Refining a minibinder against a WGR domain-containing protein

The starting design was a helical minibinder of 68 residues, modelled against an arginine-rich face of a WGR domain-containing protein from Pacificimonas flava.

The target sequence, possibly a single domain of that protein: MSANLPFKPLAFRACSENGRIARHYEIEASRDLFGGTIVETRWGRIGQRYRECRRFFPSEEEAAEYVRTILNRRAHAERRIGIPYRLF

The starting binder: SEAEYMIESFESLANEEKRPEYARLFRELAESVRAGRIDERFKRLLRRAAEVEDDYAEEFEQYLRLVQ

The two are predicted to dock like this:
């Protein structure tokens, strides 16, 4: 089992003091009945309807690589938007 | 609808953006969707948007797959 998969939901927010930036990001992994891994993400501006995506991966290794990629994007977002995502 | 979600996302990003050239990019993307203009110019602008807003790159890549 990969330690990098969020089988408990994780949520992050990047919020500026004046509210101009108010971003939400949420990710959860789950296992399907046939041994595959499902990664669900929800994101958008706080207070608006969130976007959702579900992706299926036949292996946990492939799912973990995907999860690492998308979490790294949030981990490096401060350079562009001026505030960090923080665990919510 | 997907078009409504795309417009909402682009306008939100435009409103966040302090750099006018990027705010204009996102507003042009929203207008193109609103007008139904999903052409090669739209795809070019969307690829540029993914470079500028790598935090939303997964969403923009998903849109590119849908319109190809």
């Amino acid at each position: 089992m990969s330690a990098n998969l969020p089988f408990k939901p994780l949520a992050f927010r990047a919020c500026s003091e004046n509210g101009r930036i108010a971003r939400h990001y949420e990710i959860e992994a789950s296992r399907d009945l046939f041994g595959g891994t499902i990664v669900e993400t929800r994101w958008g501006r706080i207070g608006q309807r969130y976007r959702e995506c579900r992706r299926f991966f036949p292996s946990e290794e492939e799912a973990a690589e995907y999860v690492r990629t998308i979490l790294n994007r949030r981990a490096h977002a401060e350079r562009r938007i001026g505030i960090p995502y923080r665990l919510f | 609808s997907e078009a409504e979600y795309m417009i909402e996302s682009f306008e939100s990003l435009a409103n966040e953006e302090k750099r006018p050239e990027y705010a204009r990019l996102f507003r042009e993307l929203a207008e193109s969707v609103r007008a139904g203009r999903i052409d090669e110019r739209f795809k070019r602008l969307l690829r540029r948007a993914a470079e500028v807003e790598d935090d939303y790159a997964e969403e923009f890549e998903q849109y590119l797959r849908l319109v190809q």

The binder met the target's positive charges largely with acidic side chains. In its first helix, Y5 lay against target R49 and R51, while E16 formed a salt bridge with target R23. In the loop before its fourth helix, E53 paired with target R23 and R80, D55 paired with target R23 and R74, and Y56 rested on target R23 and W43. From the fourth helix, E58 and E61 reached target R73, and E59 met target W43.

All structures and binding outcomes here were computed, and none was checked by experiment. Each candidate made a few replacements in the parent, meaning the best binder so far.

The first candidate combined E8I and E16D in the first helix. E8 had only grazed target Q48 and R49, whereas E16 had a backbone hydrogen bond with target R20 besides its salt bridge. I'd call the pair a predicted loser for binding. No reliable binding position emerged, perhaps because aspartate, one carbon shorter than glutamate, reached target R23 poorly.

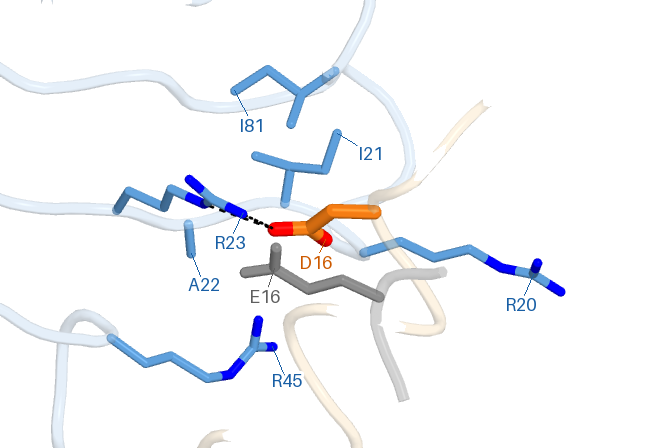
E16D is shown near target R20, R23 and R45, with the old side chain gray, the new one orange and target residues blue. Here and below, any dashes link polar atoms that lie close in one sampled model; the text counts only contacts that most of the models share.

Next, E16D came with A57Q and Q62G, at fourth-helix positions that had brushed target R73 and C53, respectively. Predicted affinity decreased relative to the parent, and the binder's placement became uncertain. E16D was the shared suspect, though glycine could also have loosened the helix.

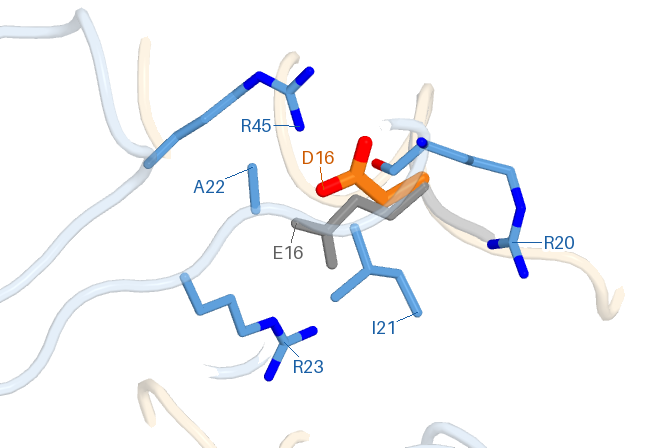
E16D is overlaid on the parent's pose beside target R20, R23 and R45.

Another candidate joined E16D to Q62A and Y63K. Binder Q62 and Y63 had made only glancing contact with target C53 and R51. These replacements seemed unfavorable to predicted binding. Again no dependable complex formed, and the same result with different companions pointed toward the shortened side chain at binder position 16.

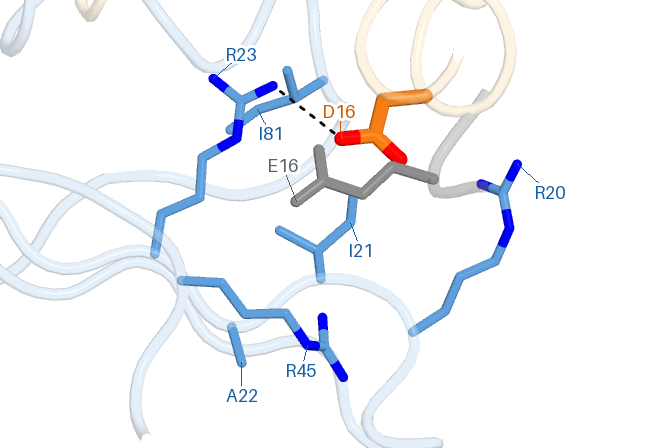
E16D appears among target R20, I21, R23 and I81.

V52W and E58Q were tried together. V52 had a backbone hydrogen bond with target R80, while E58 lay against target I70 and paired with target R73 and R74. Modelled engagement of the target persisted about unchanged, so the parent stayed. W52 kept the backbone bond, which needs no particular side chain. Q58 instead touched target C53 and hydrogen-bonded to target Y66, possibly offsetting the lost salt bridges.

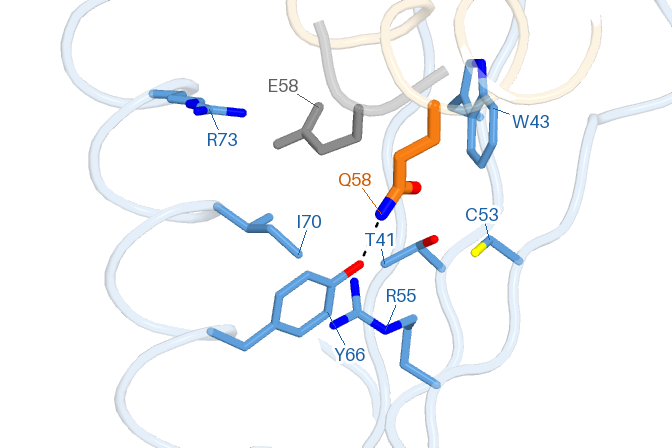
E58Q is shown with target C53, Y66, I70 and R73.

E16V and D55A removed two acids that had paired with target R23. D55 had also bonded to target R74 and Y85. I'd count this candidate a loss for predicted binding. It had no trustworthy pose, plausibly because nonpolar side chains could not balance the clustered arginines, although the cost of each replacement could not be separated.

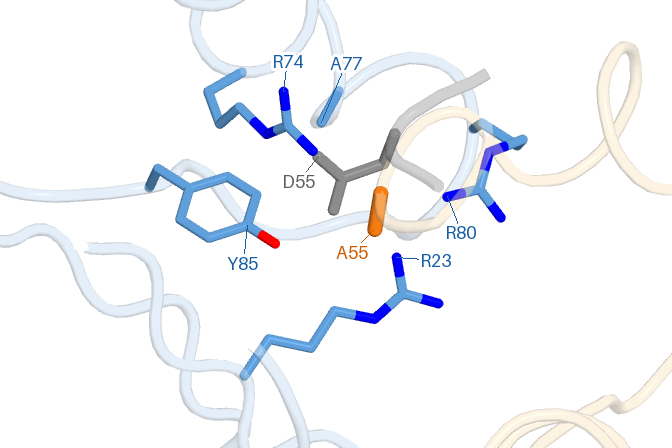
D55A is overlaid on the parent's pose among target R23, R74, R80 and Y85.

E8M, E16Y and Y56W altered a light contact with target Q48 and R49, the salt bridge to target R23, and the ring resting on target R23 and W43. Computed affinity fell below the parent's. The binder found no well-defined position, consistent with a need for negative charge at its position 16.

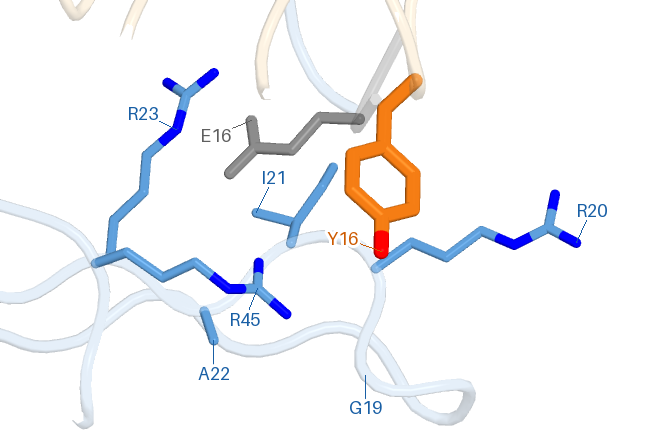
E16Y is drawn beside target R20, I21, R23 and R45.

The next candidate carried K18D, Y56W and E59L. K18 had sat close to the like charge of target R20, Y56 and E59 had both leaned on target W43, and E59 had hydrogen-bonded to it. In the parent, the set seemed inconsequential for predicted binding and was not kept. D18 gained a salt bridge to target R20, and W56 and L59 both covered target W43. However, binder E53 lost its bridge to target R80 and D55 its bridge to target R74, so gains and losses may have cancelled.

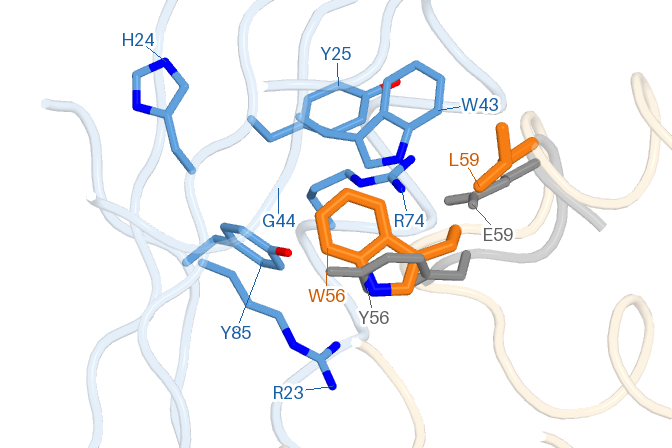
Y56W and E59L are shown with target R23, W43 and G44.

E16L and E61L put leucines where glutamates had paired with target R23 and R73, respectively. Predicted engagement waned, and no convincing arrangement remained. Leucine suits a helix and approaches glutamate in size, so missing charge was the likelier explanation.

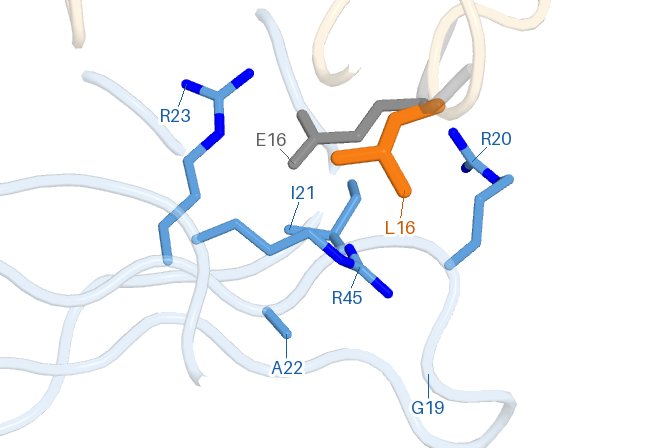
E16L is overlaid on the parent's pose near target R20, R23 and R45.

E16R, R19L and Y56D followed. Binder E16 and Y56 had both contacted target R23, while binder R19 had skimmed target R80. I'd call this combination a loser in the predictions, and its placement was unresolved. Arginine at binder position 16 probably faced repulsion, and aspartate at 56 removed the ring that had covered target W43.

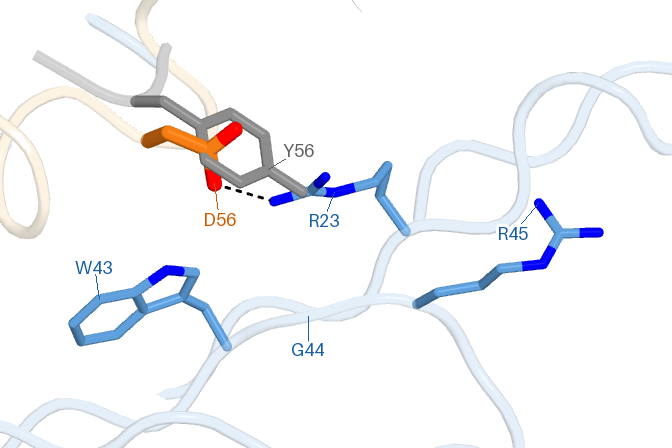
Y56D appears beside target R23, W43, G44 and R45.

S9Q, V52D and A57H changed a serine with no lasting target contact, the valine with a backbone bond to target R80, and an alanine at the edge of target R73. Expected affinity decreased relative to the parent. The complex could not be modelled with confidence, and the parent's sparse contacts at these positions did not explain why.

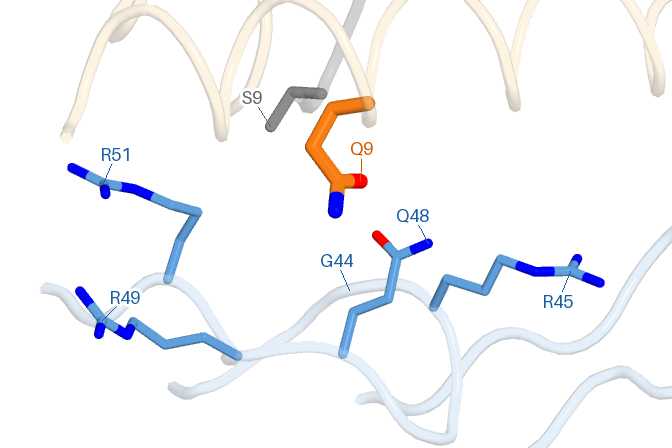
S9Q is shown with target R45, Q48, R49 and R51.

Y56Q, E58D and E59Y reworked the stretch that had faced target R23, W43, I70, R73 and R74. Together they seemed to make little difference to predicted binding, and the parent stood. Q56 made only faint contacts, but Y59 lay against target W43 and R51, perhaps compensating for the lost ring. D58 retained the salt bridges and added a hydrogen bond to target Y25, so a shorter acid appeared workable here.

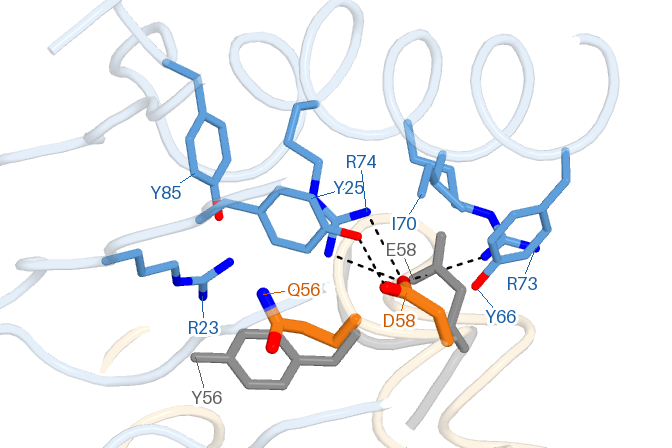
E58D and Y56Q are drawn with target R23, Y25, R73 and R74.

E16Q, E58Q and Q62K replaced the acid paired with target R23, the acid paired with target R73 and R74, and a glutamine near target C53. Modelled engagement weakened, leaving no reliable pose. E58Q had been tolerated earlier, and glutamine keeps glutamate's shape, which suggested that charge mattered at binder position 16. The added lysine may also have hurt.

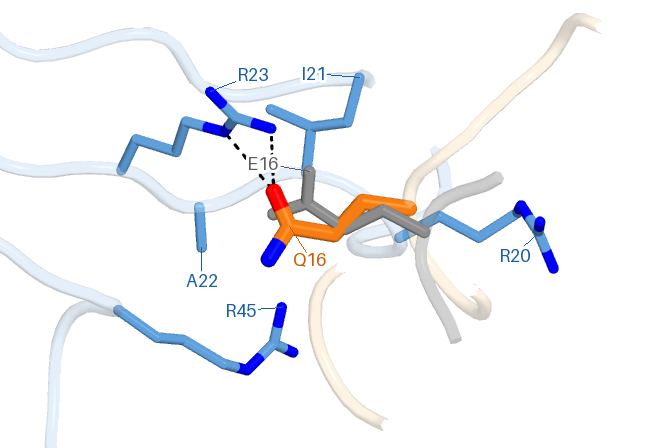
E16Q is shown beside target R20, I21, R23 and R45.

Y5Q, K18I and D54R came next. Y5 had rested on target R49 and R51, K18 on target R20, and D54 had scarcely reached target R73 and R80. I'd call the set neutral for predicted binding, and it was not carried forward. Q5 added a hydrogen bond to target R51, and I18 touched target R20 without repulsion. R54, though, brought positive charge beside target R73, and binder E53 lost its bridge to target R80, which may have erased those gains.

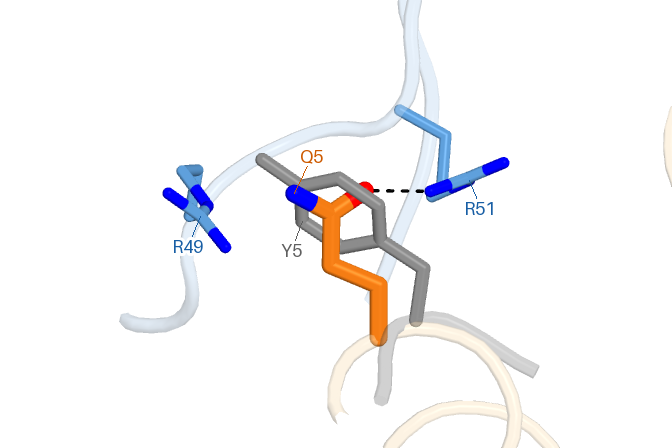
Y5Q appears with target R49 and R51.

S12N and E17T changed residues on either side of binder E16. S12 had lightly touched target R45 and Q48, and E17 had no consistent partner. Predicted affinity increased, and this candidate became the parent. N12 settled against target R45 and hydrogen-bonded to target Q48, T17 grazed target R20, and binder N15 gained a backbone hydrogen bond with that same arginine. Asparagine's longer reach was a plausible cause, but neither replacement was tested alone.

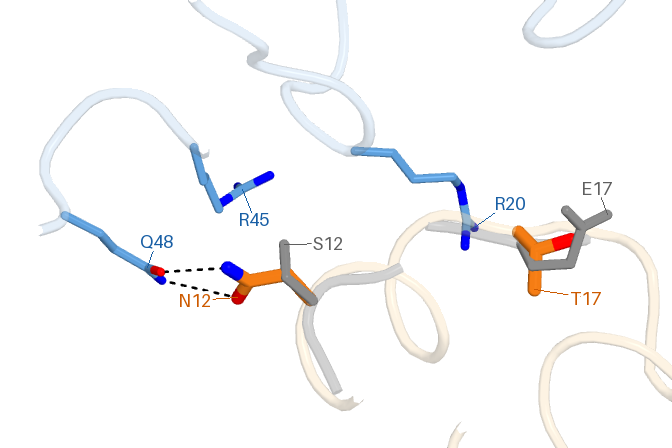
S12N and E17T are shown with target R20, R45 and Q48.

The new parent received E16D, E59M and L66A. Here E16 had touched target I21 and paired with target R23, E59 had touched target W43 and paired with target R51, and L66 had no stable contact. The combination seemed unfavorable to computed binding. No clear binding position survived, suggesting that the newly gained contacts could not make up for a short acid at binder position 16 and these other changes.

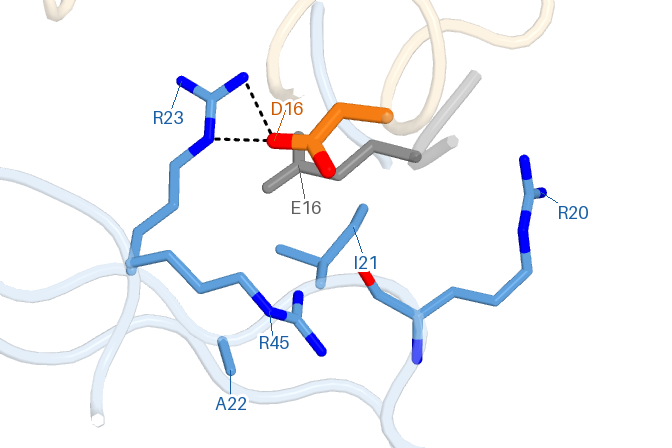
E16D is drawn near target I21, R23 and R45.

N12R and D54P replaced the asparagine bonded to target Q48 and an aspartate that, in this parent, formed a salt bridge with target R80. Predicted engagement waned. R12 gave up the hydrogen bond and sat against the like charge of target R45. P54 touched target R73 and R80 but offered them no countercharge, and binder Y5 lost hold of target R49. Poorer charge matching at either replaced site could have been responsible.

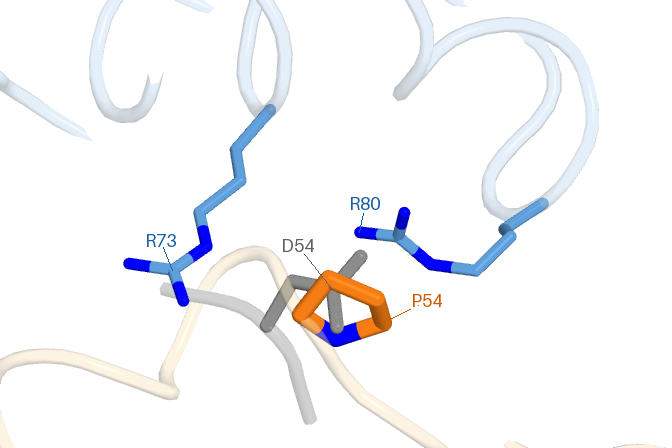
D54P is shown with target R73 and R80.

Y5F, K18R and A57P were then combined. Y5 had lain against target R49 and R51 and hydrogen-bonded to the former, K18 had brushed target R20, and A57 had no persistent contact. I'd call this set a predicted winner, and it became the parent. F5 kept the packing without the hydrogen bond, R18 stayed peripheral, and P57 met target R73. Nearby, binder D54 gained a backbone hydrogen bond with target R73, Y56 reached target Y25, and E58 reached target W43. Proline often suits the start of a helix and may have steadied this segment, though its effect was not isolated.

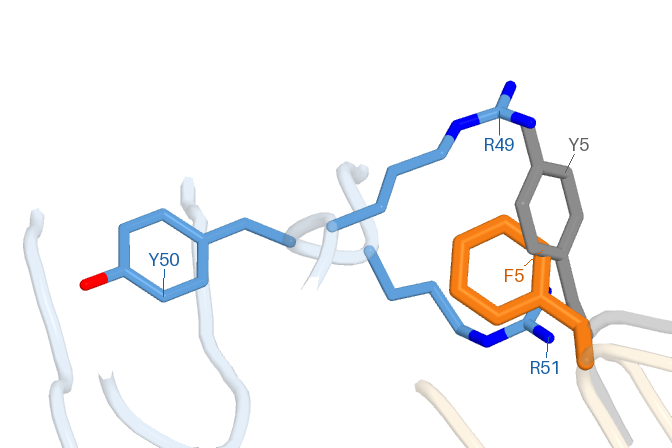
Y5F appears beside target R49, Y50 and R51.

F5Y, E31A and Y63F restored one tyrosine, trimmed a second-helix glutamate and removed another tyrosine's hydroxyl. F5 had contacted target R49 and R51, E31 had no regular target partner, and Y63 had hydrogen-bonded to target R51. Modelled engagement intensified, and all three replacements were kept. Y5 rested on target R51, while A31 and F63 made no sustained contact. Binder Y56 gained packing against target R23 and G44 and a hydrogen bond to the latter's backbone. Contacts at the replaced positions did not explain the gain, which may have been indirect.

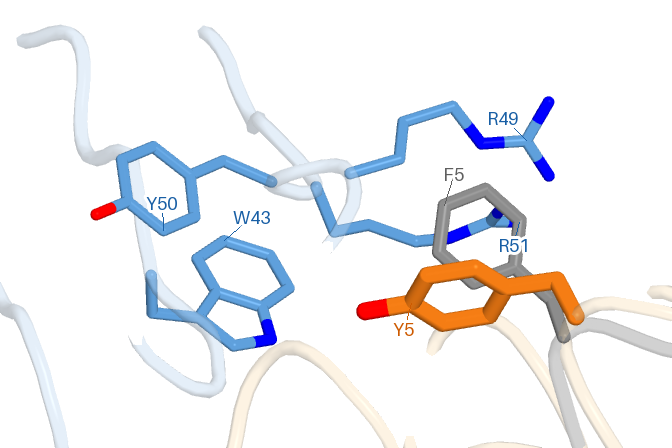
F5Y is shown with target W43, R49, Y50 and R51.

That candidate was the best overall and was predicted to bind far better than the start. It carried S12N, E17T, K18R, E31A, A57P and Y63F, with binder position 5 back at tyrosine.

The final binder: SEAEYMIESFENLANETRRPEYARLFRELAASVRAGRIDERFKRLLRRAAEVEDDYPEEFEQFLRLVQ

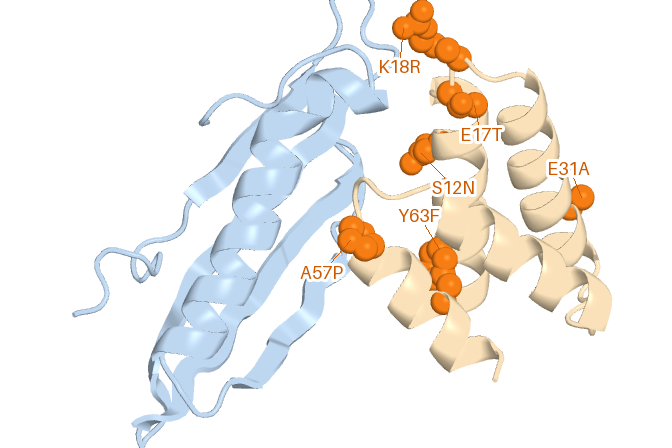
The final complex shows the target in pale blue and the binder in pale orange, with side chains that differ from the start as orange spheres.

For this target, the predictions favored a binder that met the arginines with well-placed acids and covered target W43. The clearest preference was glutamate at binder position 16, finally paired with target R23 and R45. Every candidate that replaced it fared worse, although none changed it alone. Binder D54 and D55 served target R80, with D55 also holding target R23, R74 and Y85. Binder Y56, E58, E59 and Q62 surrounded target W43, a more forgiving patch where the tolerated combinations kept an aromatic ring at binder position 56 or 59. The best design also had a neutral hydrogen-bonding side chain at its position 12, proline at 57, a ring at 5, and glutamates at 2 and 61 facing target R51 and R55.

The predictions argued against shortening, neutralizing or reversing the charge of binder E16. More tentatively, they disfavored stripping engaged acids from binder positions 54 and 55, or placing a positive charge beside target R45.